The binder covers a broad, mostly helical face of a protein from *Octopus vulgaris*, the alpha-2-macroglobulin receptor-associated protein-like. No binding was measured; every structure and every effect described here is computed by a structure prediction model.

Target sequence: MEDDREVTHNNLGSDDELRLVHKEFKVKNKEMKAVHRELNKKFDGLTKQVNEGKVDEDFTDFRVYQLYAMAKKTAMSKNELENFKEELKSFQQRITKHETLKEMVMQSKEYFDKEVDDGKYPKKHTDLVNKANHYEHVVKKHHNELYHRVDSMIFKHTEL

Starting binder sequence: MPLFDLLLDFALALFDFDEEFRESASKSARERGGKARRRADDFIFDSFLTVLQRFRKFFRKLRRRS

Co-folded model of the target and the binder:
Amino acid sequence: MEDDREVTHNNLGSDDELRLVHKEFKVKNKEMKAVHRELNKKFDGLTKQVNEGKVDEDFTDFRVYQLYAMAKKTAMSKNELENFKEELKSFQQRITKHETLKEMVMQSKEYFDKEVDDGKYPKKHTDLVNKANHYEHVVKKHHNELYHRVDSMIFKHTEL
Amino acid sequence: MPLFDLLLDFALALFDFDEEFRESASKSARERGGKARRRADDFIFDSFLTVLQRFRKFFRKLRRRS
């Protein structure tokens, strides 16, 4: 099935595409907020908009830290380095999303191992596993792209 | 259990949204950091952390009851 509704329809202007994406997110966001509120009631837990983990306070993943250290050795201007740091924050978030997903898979597996006798897992569990595998691939590609870009800049910078 | 099913549904929907959003942003001429896009990205990320926290809390309660 080809998705003809991709880029070609909404590439006329980023504002129009963002407006469409924003509208879709508003609807889904409302649904997710309702589910989130219901979860909070059942757990008697707290919270709301999550502030836990100051995600951009430090780079906690070695790959991200290494890329930033490499970038500081290039001839990037102050603005270029700031922009690259924003890309690294996005990459760190992607890494964290993948790690979050892997933990959810592990906990879901533990839950269904108690409920399943024949080794068949429900579709929702299998879908979660497939998402984790997809995210692993995406993280690897993203890392390679950032690494090659920075590595190329170091090579040119140290050229005599 | 209806609560765990709800957590799974929310998690799957969240990952689907994340993928659709990133694919759309990647194809929209690489306009990184538009305000609306950044706010949506931050909301999605915070939602991942919230869902994970709920998974952990659910399993802590489950282990203590057994």
């Amino acid at each position: 099935m080809e998705d003809d509704r991709e880029v070609t329809h909404n590439n006329l202007g980023s504002d129009d595409e963002l407006r469409l994406v924003h509208k879709e997110f508003k609807v889904k966001n409302k649904e997710m907020k309702a589910v989130h509120r219901e979860l909070n009631k059942k757990f008697d837990g707290l919270t709301k908009q999550v502030n836990e983990g100051k995600v951009d306070e430090d780079f906690t993943d070695f790959r991200v830290y290494q890329l930033y250290a490499m970038a500081k050795k290039t001839a990037m201007s102050k603005n270029e380095l700031e922009n690259f740091k924003e890309e690294l924050k996005s990459f760190q978030q992607r890494i964290t999303k993948h790690e979050t997903l892997k933990e959810m898979v592990m906990q879901s597996k533990e839950y269904f191992d108690k409920e399943v006798d024949d080794g068949k897992y429900p579709k929702k569990h299998t879908d979660l596993v497939n998402k984790a595998n997809h995210y692993e691939h995406v993280v690897k590609k993203h890392h390679n792209e950032l690494y090659h870009r920075v590595d190329s800049m170091i090579f040119k910078h140290t050229e005599l | 259990m209806p609560l765990f099913d709800l957590l799974l549904d929310f998690a799957l929907a969240l990952f689907d949204f994340d993928e659709e959003f990133r694919e759309s942003a990647s194809k929209s001429a690489r306009e990184r950091g538009g305000k609306a896009r950044r706010r949506a990205d931050d909301f999605i990320f915070d939602s991942f952390l919230t869902v994970l926290q709920r998974f952990r809390k659910f399993f802590r309660k489950l282990r203590r009851r057994s």

The covered target surface mixes greasy patches with charge. Val21, Phe25, Met32, Val35, Leu39 and Phe43 line one side, and Leu101, Met104, Tyr111, Phe112 and Leu128 line the other. Basic residues Lys97, Lys124 and Lys131 sit among them, as does acidic Glu103. The 66-residue minibinder lays two helices over this surface. In its modelled pose, helix 1 places Phe4, Leu8, Leu12 and Phe15 on greasy ground and pairs Asp9, Asp16 and Asp18 with target lysines. Helix 2 contributes Phe45, Phe48, Leu52, Phe55 and Phe59, with Arg56 paired to target Glu103.

Candidate 1 carries L8F + D18P + F43W + F55N. Predicted affinity is far lower, and the parent sequence stays as it was. In the parent, Leu8 rests on target Phe112 and Lys124, Asp18 pairs with Lys97, Phe43 lies near Asn29, and Phe55 covers Met104 and Gln107. The model settles on no reliable pose for the candidate, so its new contacts cannot be read. One likely contributor is the proline, which tends to disrupt a helix and also removes the acid facing Lys97.

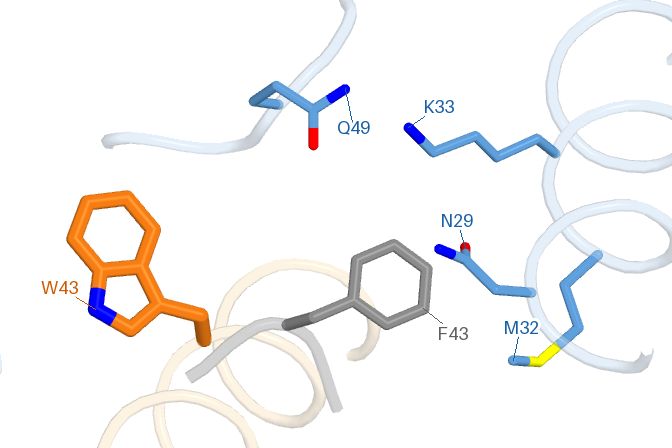
Binder swap F43W, with the old side chain in gray, the new one in orange and target residues Asn29, Met32, Lys33 and Gln49 in blue. Throughout, dashed lines are the polar contacts of just the one model drawn; the discussion ignores those that don't recur across predictions.

Candidate 2 combines D5E + F45L + F55M + R56K. Together these swaps are expected to enhance affinity by a large margin, and all four enter the parent sequence. Leu45 keeps its contact with target Thr96 and Lys97 but gives up Val55 and Gln93. Met55 still covers Met104 and Gln107, and Lys56 keeps the salt bridge to Glu103. Glu5 stays at the margin, near Tyr111, Phe112 and Lys124. The pose also shifts, and these contacts alone do not explain so large a gain.

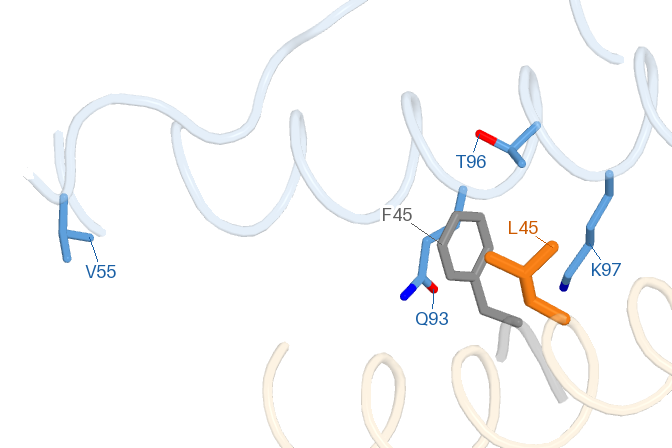
Binder swap F45L beside target residues Val55, Gln93, Thr96 and Lys97.

Candidate 3 tests L8W + D16E + E19V. It is expected to hurt badly, and the parent is kept. Before the change, Leu8 sits on target Phe112 and Lys124, Asp16 forms a salt bridge with Lys131, and Glu19 only grazes His134. The prediction gives no dependable pose for the candidate. Tryptophan is much bulkier than leucine and may not fit at position 8, though the other two swaps could share the blame.

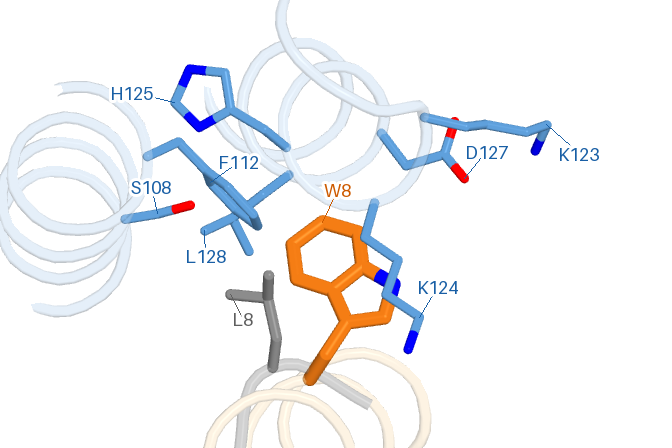
Binder swap L8W near target residues Ser108, Phe112, Lys124 and Leu128.

Candidate 4 pairs F4D + D9Q. Predicted affinity drops far below that of the parent sequence, which remains in place. Phe4 had covered target Gln107, Ser108 and Tyr111, while Asp9 held a salt bridge to Lys124. Again the pose is too uncertain to read. The likely reason is that a charge replaces a greasy ring at one site while the charge that suits Lys124 disappears at the other.

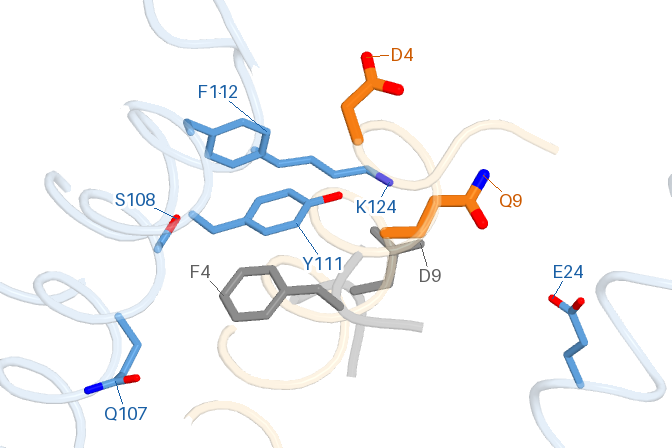
Binder swaps F4D and D9Q near target residues Gln107, Ser108, Tyr111 and Lys124.

With L7A + F48H + F59Y, candidate 5 is expected to reduce affinity severely, so the parent sequence does not change. Leu7 has no lasting target contact to lose. Phe48 lies on target Lys97, Thr100 and Met104, and Phe59 on Gln107, Glu110 and Tyr111. No trustworthy pose emerges. Histidine is more polar than phenylalanine and probably suits the ground near Met104 less well, but the trio cannot be untangled.

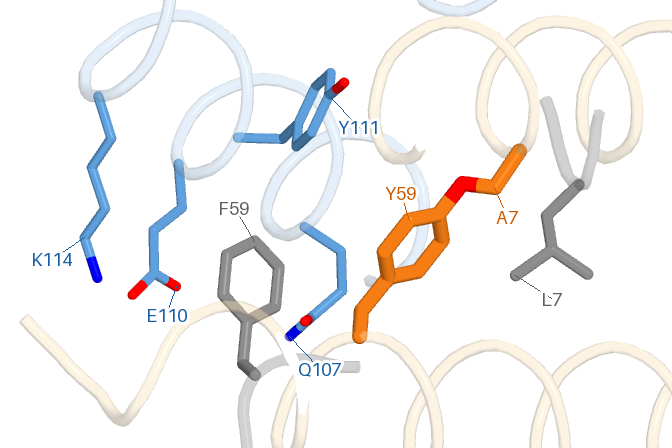
Binder swaps F59Y and L7A near target residues Gln107, Glu110, Tyr111 and Lys114.

Candidate 6 brings in E5N + F10Y + A11T. Predicted affinity is far lower, and the parent stands. Oddly, the new side chains touch more of the target: Tyr10 adds Val35, His36 and Leu39 to Met32 and hydrogen-bonds to His36, while Thr11 reaches Met104. Against that, Asn5 no longer touches Phe112, and binder Asp18 loses its hydrogen bond to target Tyr135 as the pose shifts. The contacts do not account for a fall of this size.

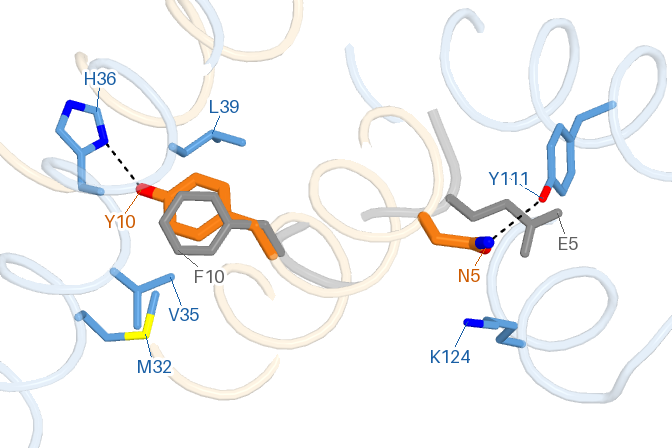
Binder swaps F10Y and E5N near target residues Met32, Val35, His36 and Lys124.

Candidate 7, E5A + L8Y, is also expected to hurt badly and is not carried forward. Glu5 had made only light contact with target Tyr111, Phe112 and Lys124, whereas Leu8 sat firmly on the last two. The modelled pose is unreliable. Tyrosine is larger and more polar than leucine, which may count against it at position 8, though the loss of Glu5's charge could matter too.

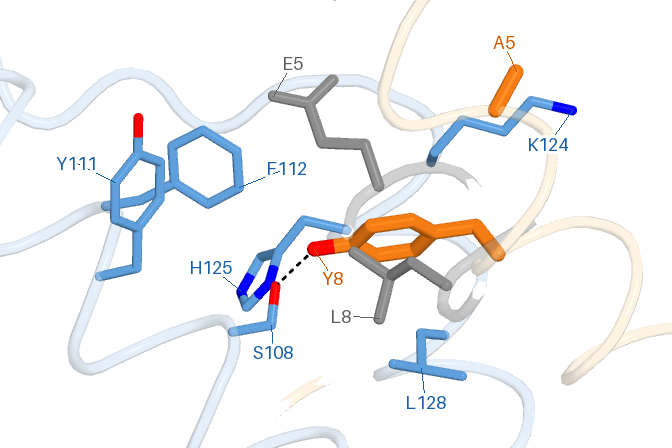
Binder swaps L8Y and E5A near target residues Tyr111, Phe112, Lys124 and Leu128.

Candidate 8 has L6A + L8K + L12K + D42M. Predicted affinity falls steeply, leaving the parent sequence unchanged. Leu8 and Leu12 both lie beside target Lys124, and Leu12 also meets Asp127, Leu128 and Lys131. Asp42 hydrogen-bonds to Gln93, and Leu6 has no steady contact. The pose cannot be trusted, but placing two lysines next to target lysines probably adds repulsion where greasy contact had been.

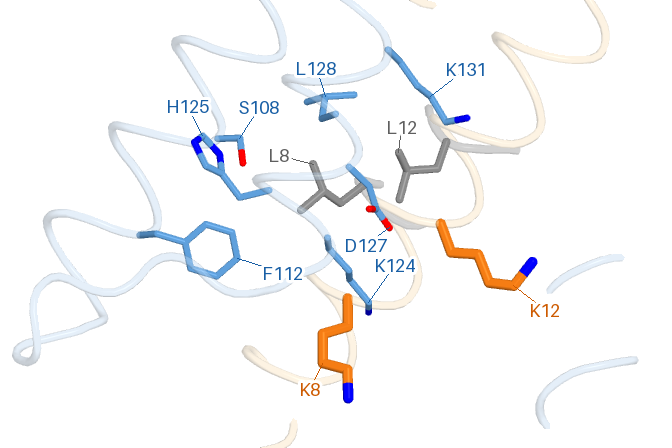
Binder swaps L12K and L8K near target residues Phe112, Lys124, Leu128 and Lys131.

Candidate 9 introduces K35R + F48M. Predicted affinity is higher, and both swaps join the parent sequence. Arg35 gains a light touch on target Glu86, where Lys35 had no steady contact. Met48 stays on Lys97 but leaves Thr100 and Met104, while binder Phe15 picks up Met104 as the pose shifts. Methionine keeps position 48 greasy, which may be enough there; the two effects are not separated.

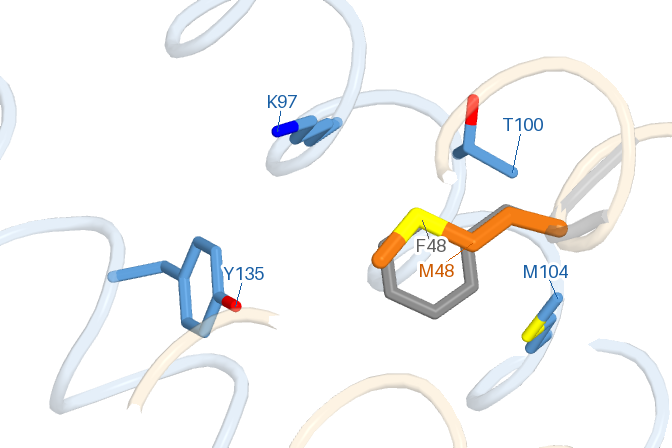
Binder swap F48M near target residues Lys97, Thr100, Met104 and Tyr135.

Candidate 10 makes F17E + L45F + K56H. It is expected to reduce affinity greatly, and the parent is retained. Glu17 loses the contact Phe17 had with target Asn29. Phe45 regains Gln93 while holding Thr96 and Lys97. His56 no longer forms the salt bridge to Glu103 and only brushes Gln107. The lost charge pair is a plausible part of the decline, even though binder Arg63 gains a salt bridge to Glu110.

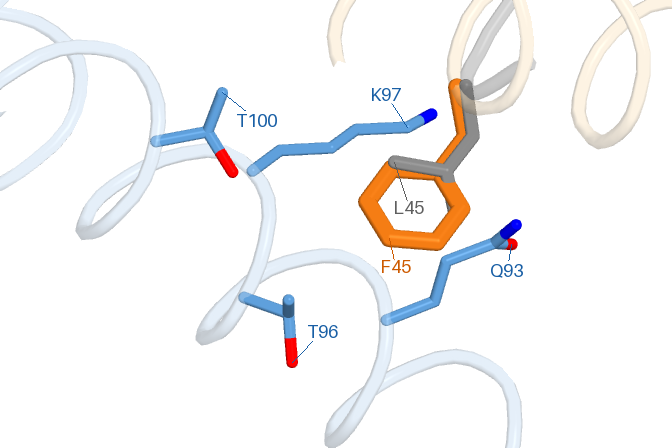
Binder swap L45F near target residues Gln93, Thr96, Lys97 and Thr100.

Candidate 11 applies F15Y + L49Q + L62H. Predicted affinity is higher, and the three swaps are carried forward. Tyr15 stays on target Leu101, Lys131 and Tyr135 but leaves Met104. Gln49 has only light contact with Thr96 and Thr100, and His62 has none that lasts. Elsewhere, binder Leu3 and Leu6 now reach Val21, and Phe10 reaches Lys28. Tyrosine retains the aromatic ring at position 15, which probably preserves much of that contact.

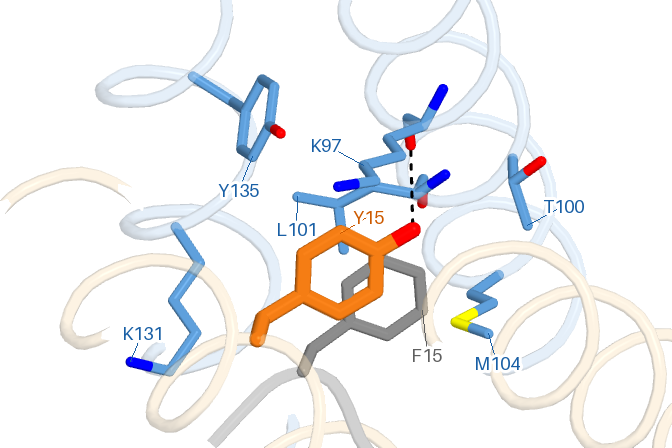
Binder swap F15Y near target residues Leu101, Met104, Lys131 and Tyr135.

For candidate 12, F10R + R22Q + R37A + D42A, predicted affinity is about level with the parent, which stays. Arg10 abandons target Phe25 and Lys28, and Ala42 loses the hydrogen bond to Gln93. Gln22, however, hydrogen-bonds to Arg94, where Arg22 had placed like charge against like. Binder Glu19 also gains a salt bridge to Lys131. These gains and losses may roughly cancel.

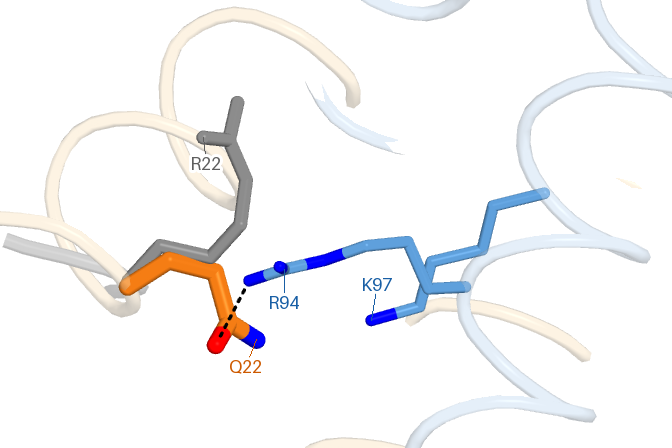
Binder swap R22Q near target residues Arg94 and Lys97.

Candidate 13, F4M + D41G, leaves predicted affinity essentially unchanged, and the parent is kept. Met4 moves from target Gln107 and Ser108 toward Phe112 while holding Tyr111. Gly41 gives up the salt bridge to Lys97, though the backbone of binder Arg38 gains a hydrogen bond to Gln93. Methionine is also greasy, which may explain why position 4 accepts it here.

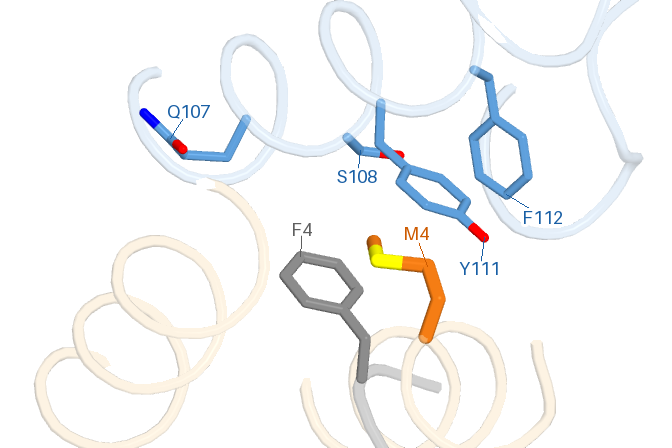
Binder swap F4M near target residues Gln107, Ser108, Tyr111 and Phe112.

Candidate 14 joins F4L + D41E + L52V + R54K. Predicted affinity is lower, so the parent sequence holds. Leu4 sits on target Tyr111 and Phe112, Val52 keeps Thr100, Glu103 and Met104, and Lys54 keeps its salt bridge to Glu24 and adds Val21. Glu41 trades the salt bridge to Lys97 for a hydrogen bond to Ser90. Most contacts survive, so they offer no clear reason for the loss.

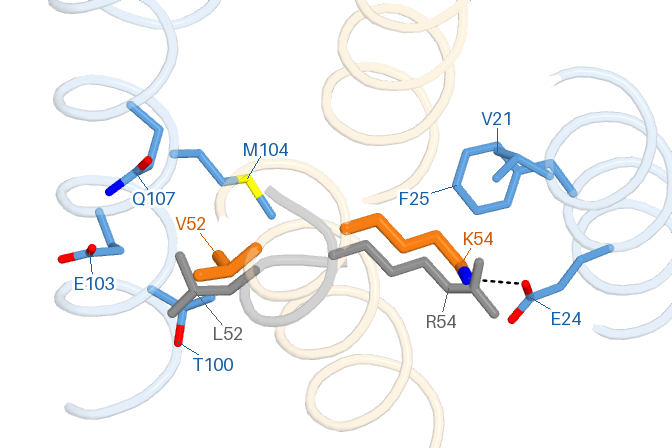
Binder swaps L52V and R54K near target residues Val21, Glu24, Thr100 and Met104.

Candidate 15 holds R22I + M55R. It is expected to reduce affinity by a large margin, and neither swap is kept. Ile22 remains on target Arg94 but leaves Val138. Arg55 hydrogen-bonds to Gln107 yet loses Met104. A charged side chain is probably a poor replacement for methionine beside Met104, although Ile22 may contribute.

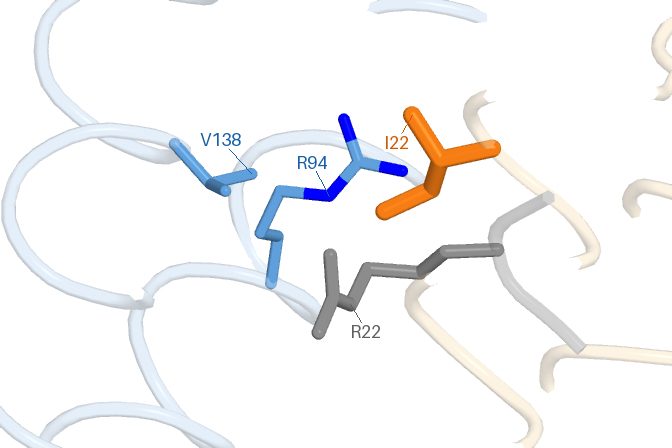
Binder swap R22I near target residues Arg94 and Val138.

Candidate 16 unites M1V + D9T + F43L. Predicted affinity is lower, and the parent remains. Thr9 still hydrogen-bonds to target Lys124 but, being neutral, cannot form the salt bridge that Asp9 made. Leu43 moves from Glu31 and Val35 to Lys33, and Val1 merely brushes Tyr111. The missing charge at position 9 is a reasonable suspect, not a proven one.

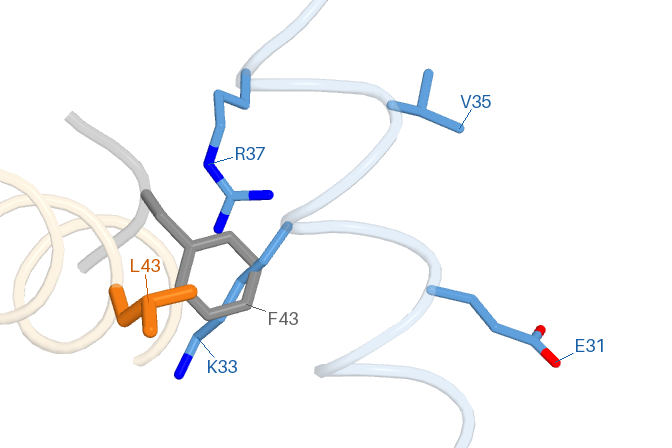
Binder swap F43L near target residues Glu31, Lys33, Val35 and Arg37.

Candidate 17 repeats F4M + D41G and adds R30T. Predicted affinity again comes out about even, and the parent sequence is unchanged. Met4 and Gly41 behave as in candidate 13, and position 30 has no steady target contact either way. Binder Lys56 loses its salt bridge to Glu103 here without a clear penalty, so that pairing may not be indispensable.

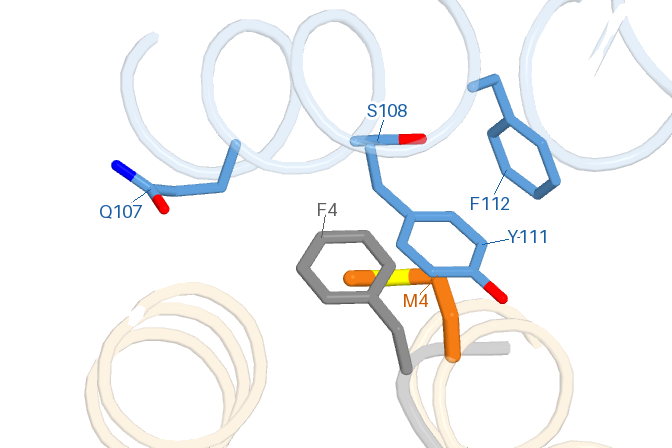
Binder swap F4M, made together with R30T and D41G, near target residues Gln107, Ser108, Tyr111 and Phe112.

Candidate 18 contains A11L + R22S + S47A + F59I. It is expected to hurt, and the parent is kept. Leu11 adds target Leu128 to Met104, and Ile59 holds the same residues as Phe59. Ser22 has only light contact with Arg94 and Lys97. As the pose shifts, binder Leu3 and Leu6 both lose Val21, which may offset what Leu11 gains.

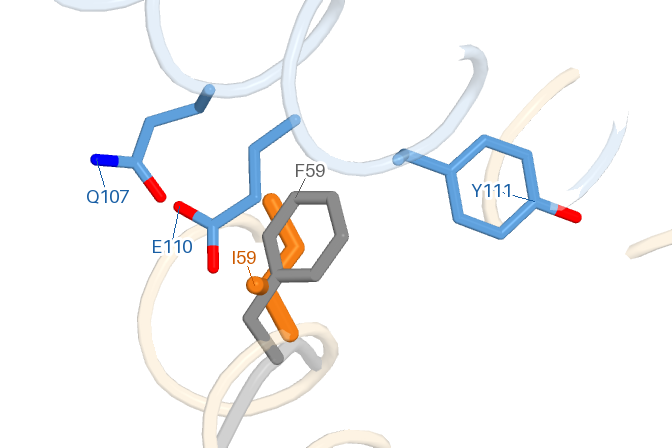
Binder swap F59I near target residues Gln107, Glu110 and Tyr111.

Candidate 19 assembles Y15D + F17E + E31R + D42A. Predicted affinity is lower, and the parent sequence stands. Asp15 only grazes target Lys131 and Tyr135 and loses Leu101. Glu17 leaves Met32, Val35 and His36 for salt bridges to Arg94 and Lys97. Ala42 loses its hydrogen bond to Gln93, and Arg31 lightly touches Glu87. The new charge pairs apparently do not make up for the lost aromatic contacts.

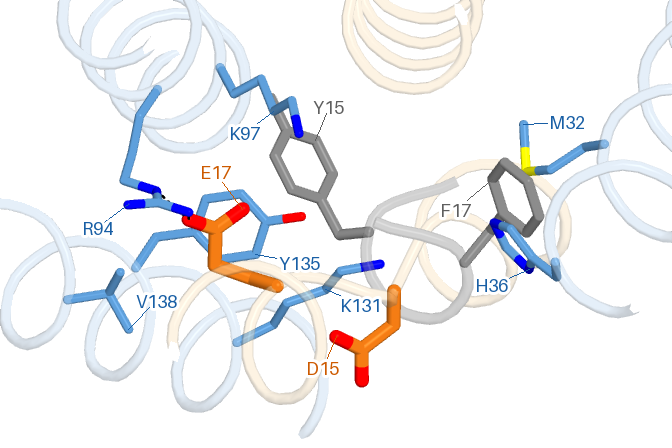
Binder swaps Y15D and F17E near target residues Met32, His36, Arg94, Lys97 and Lys131.

The best design is therefore the parent sequence as it stood after candidate 11, with predicted affinity far higher than that of the starting design.

Final binder sequence: MPLFELLLDFALALYDFDEEFRESASKSARERGGRARRRADDFILDSMQTVLQRMKKFFRKHRRRS

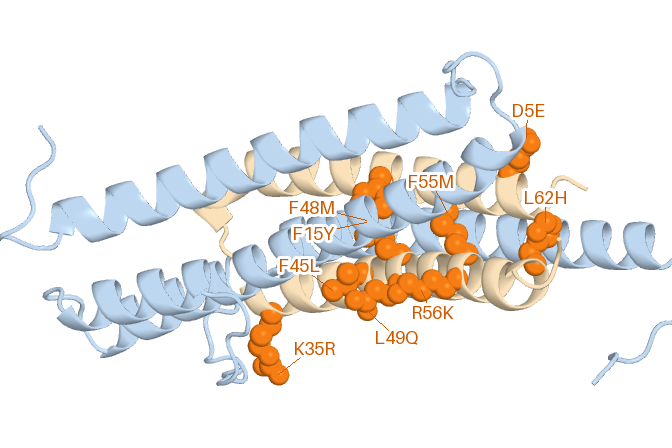
The whole final complex, with the target in pale blue, the binder in pale orange and the side chains that differ from the start as orange spheres.

Taken together, the predictions favor a binder that sets greasy side chains on this target's greasy patches and acids against its lysines. On helix 1, position 8 appears to want leucine: every set that replaced it, with phenylalanine, tryptophan, tyrosine or lysine, fell far, though always with other swaps alongside. Position 4 should stay greasy; sets with methionine held level, one with leucine slipped and one with aspartate fell far. An aromatic suits position 15 near Leu101 and Tyr135, and position 17 seems better greasy than acidic. Aspartate at position 9 matches Lys124, and both sets that removed it scored lower. Asp16 and Asp18 look worth keeping opposite Lys131 and Lys97, on thinner evidence.

On helix 2, leucine at 45 and methionine at 48 and 55 belong to the improved sets, while asparagine or arginine at 55 appears in sets that fell far. A basic residue at 56 suits Glu103, though its salt bridge may be dispensable. Positions 10, 22, 41 and 42 are less settled, since each accepts some change without a clear loss. What to avoid, on this evidence, is lysine beside Lys124 and Lys131, charge in the greasy contacts around Met104 and Tyr111, and proline within helix 1. Because most swaps were tested in groups, these remain preferences rather than rules.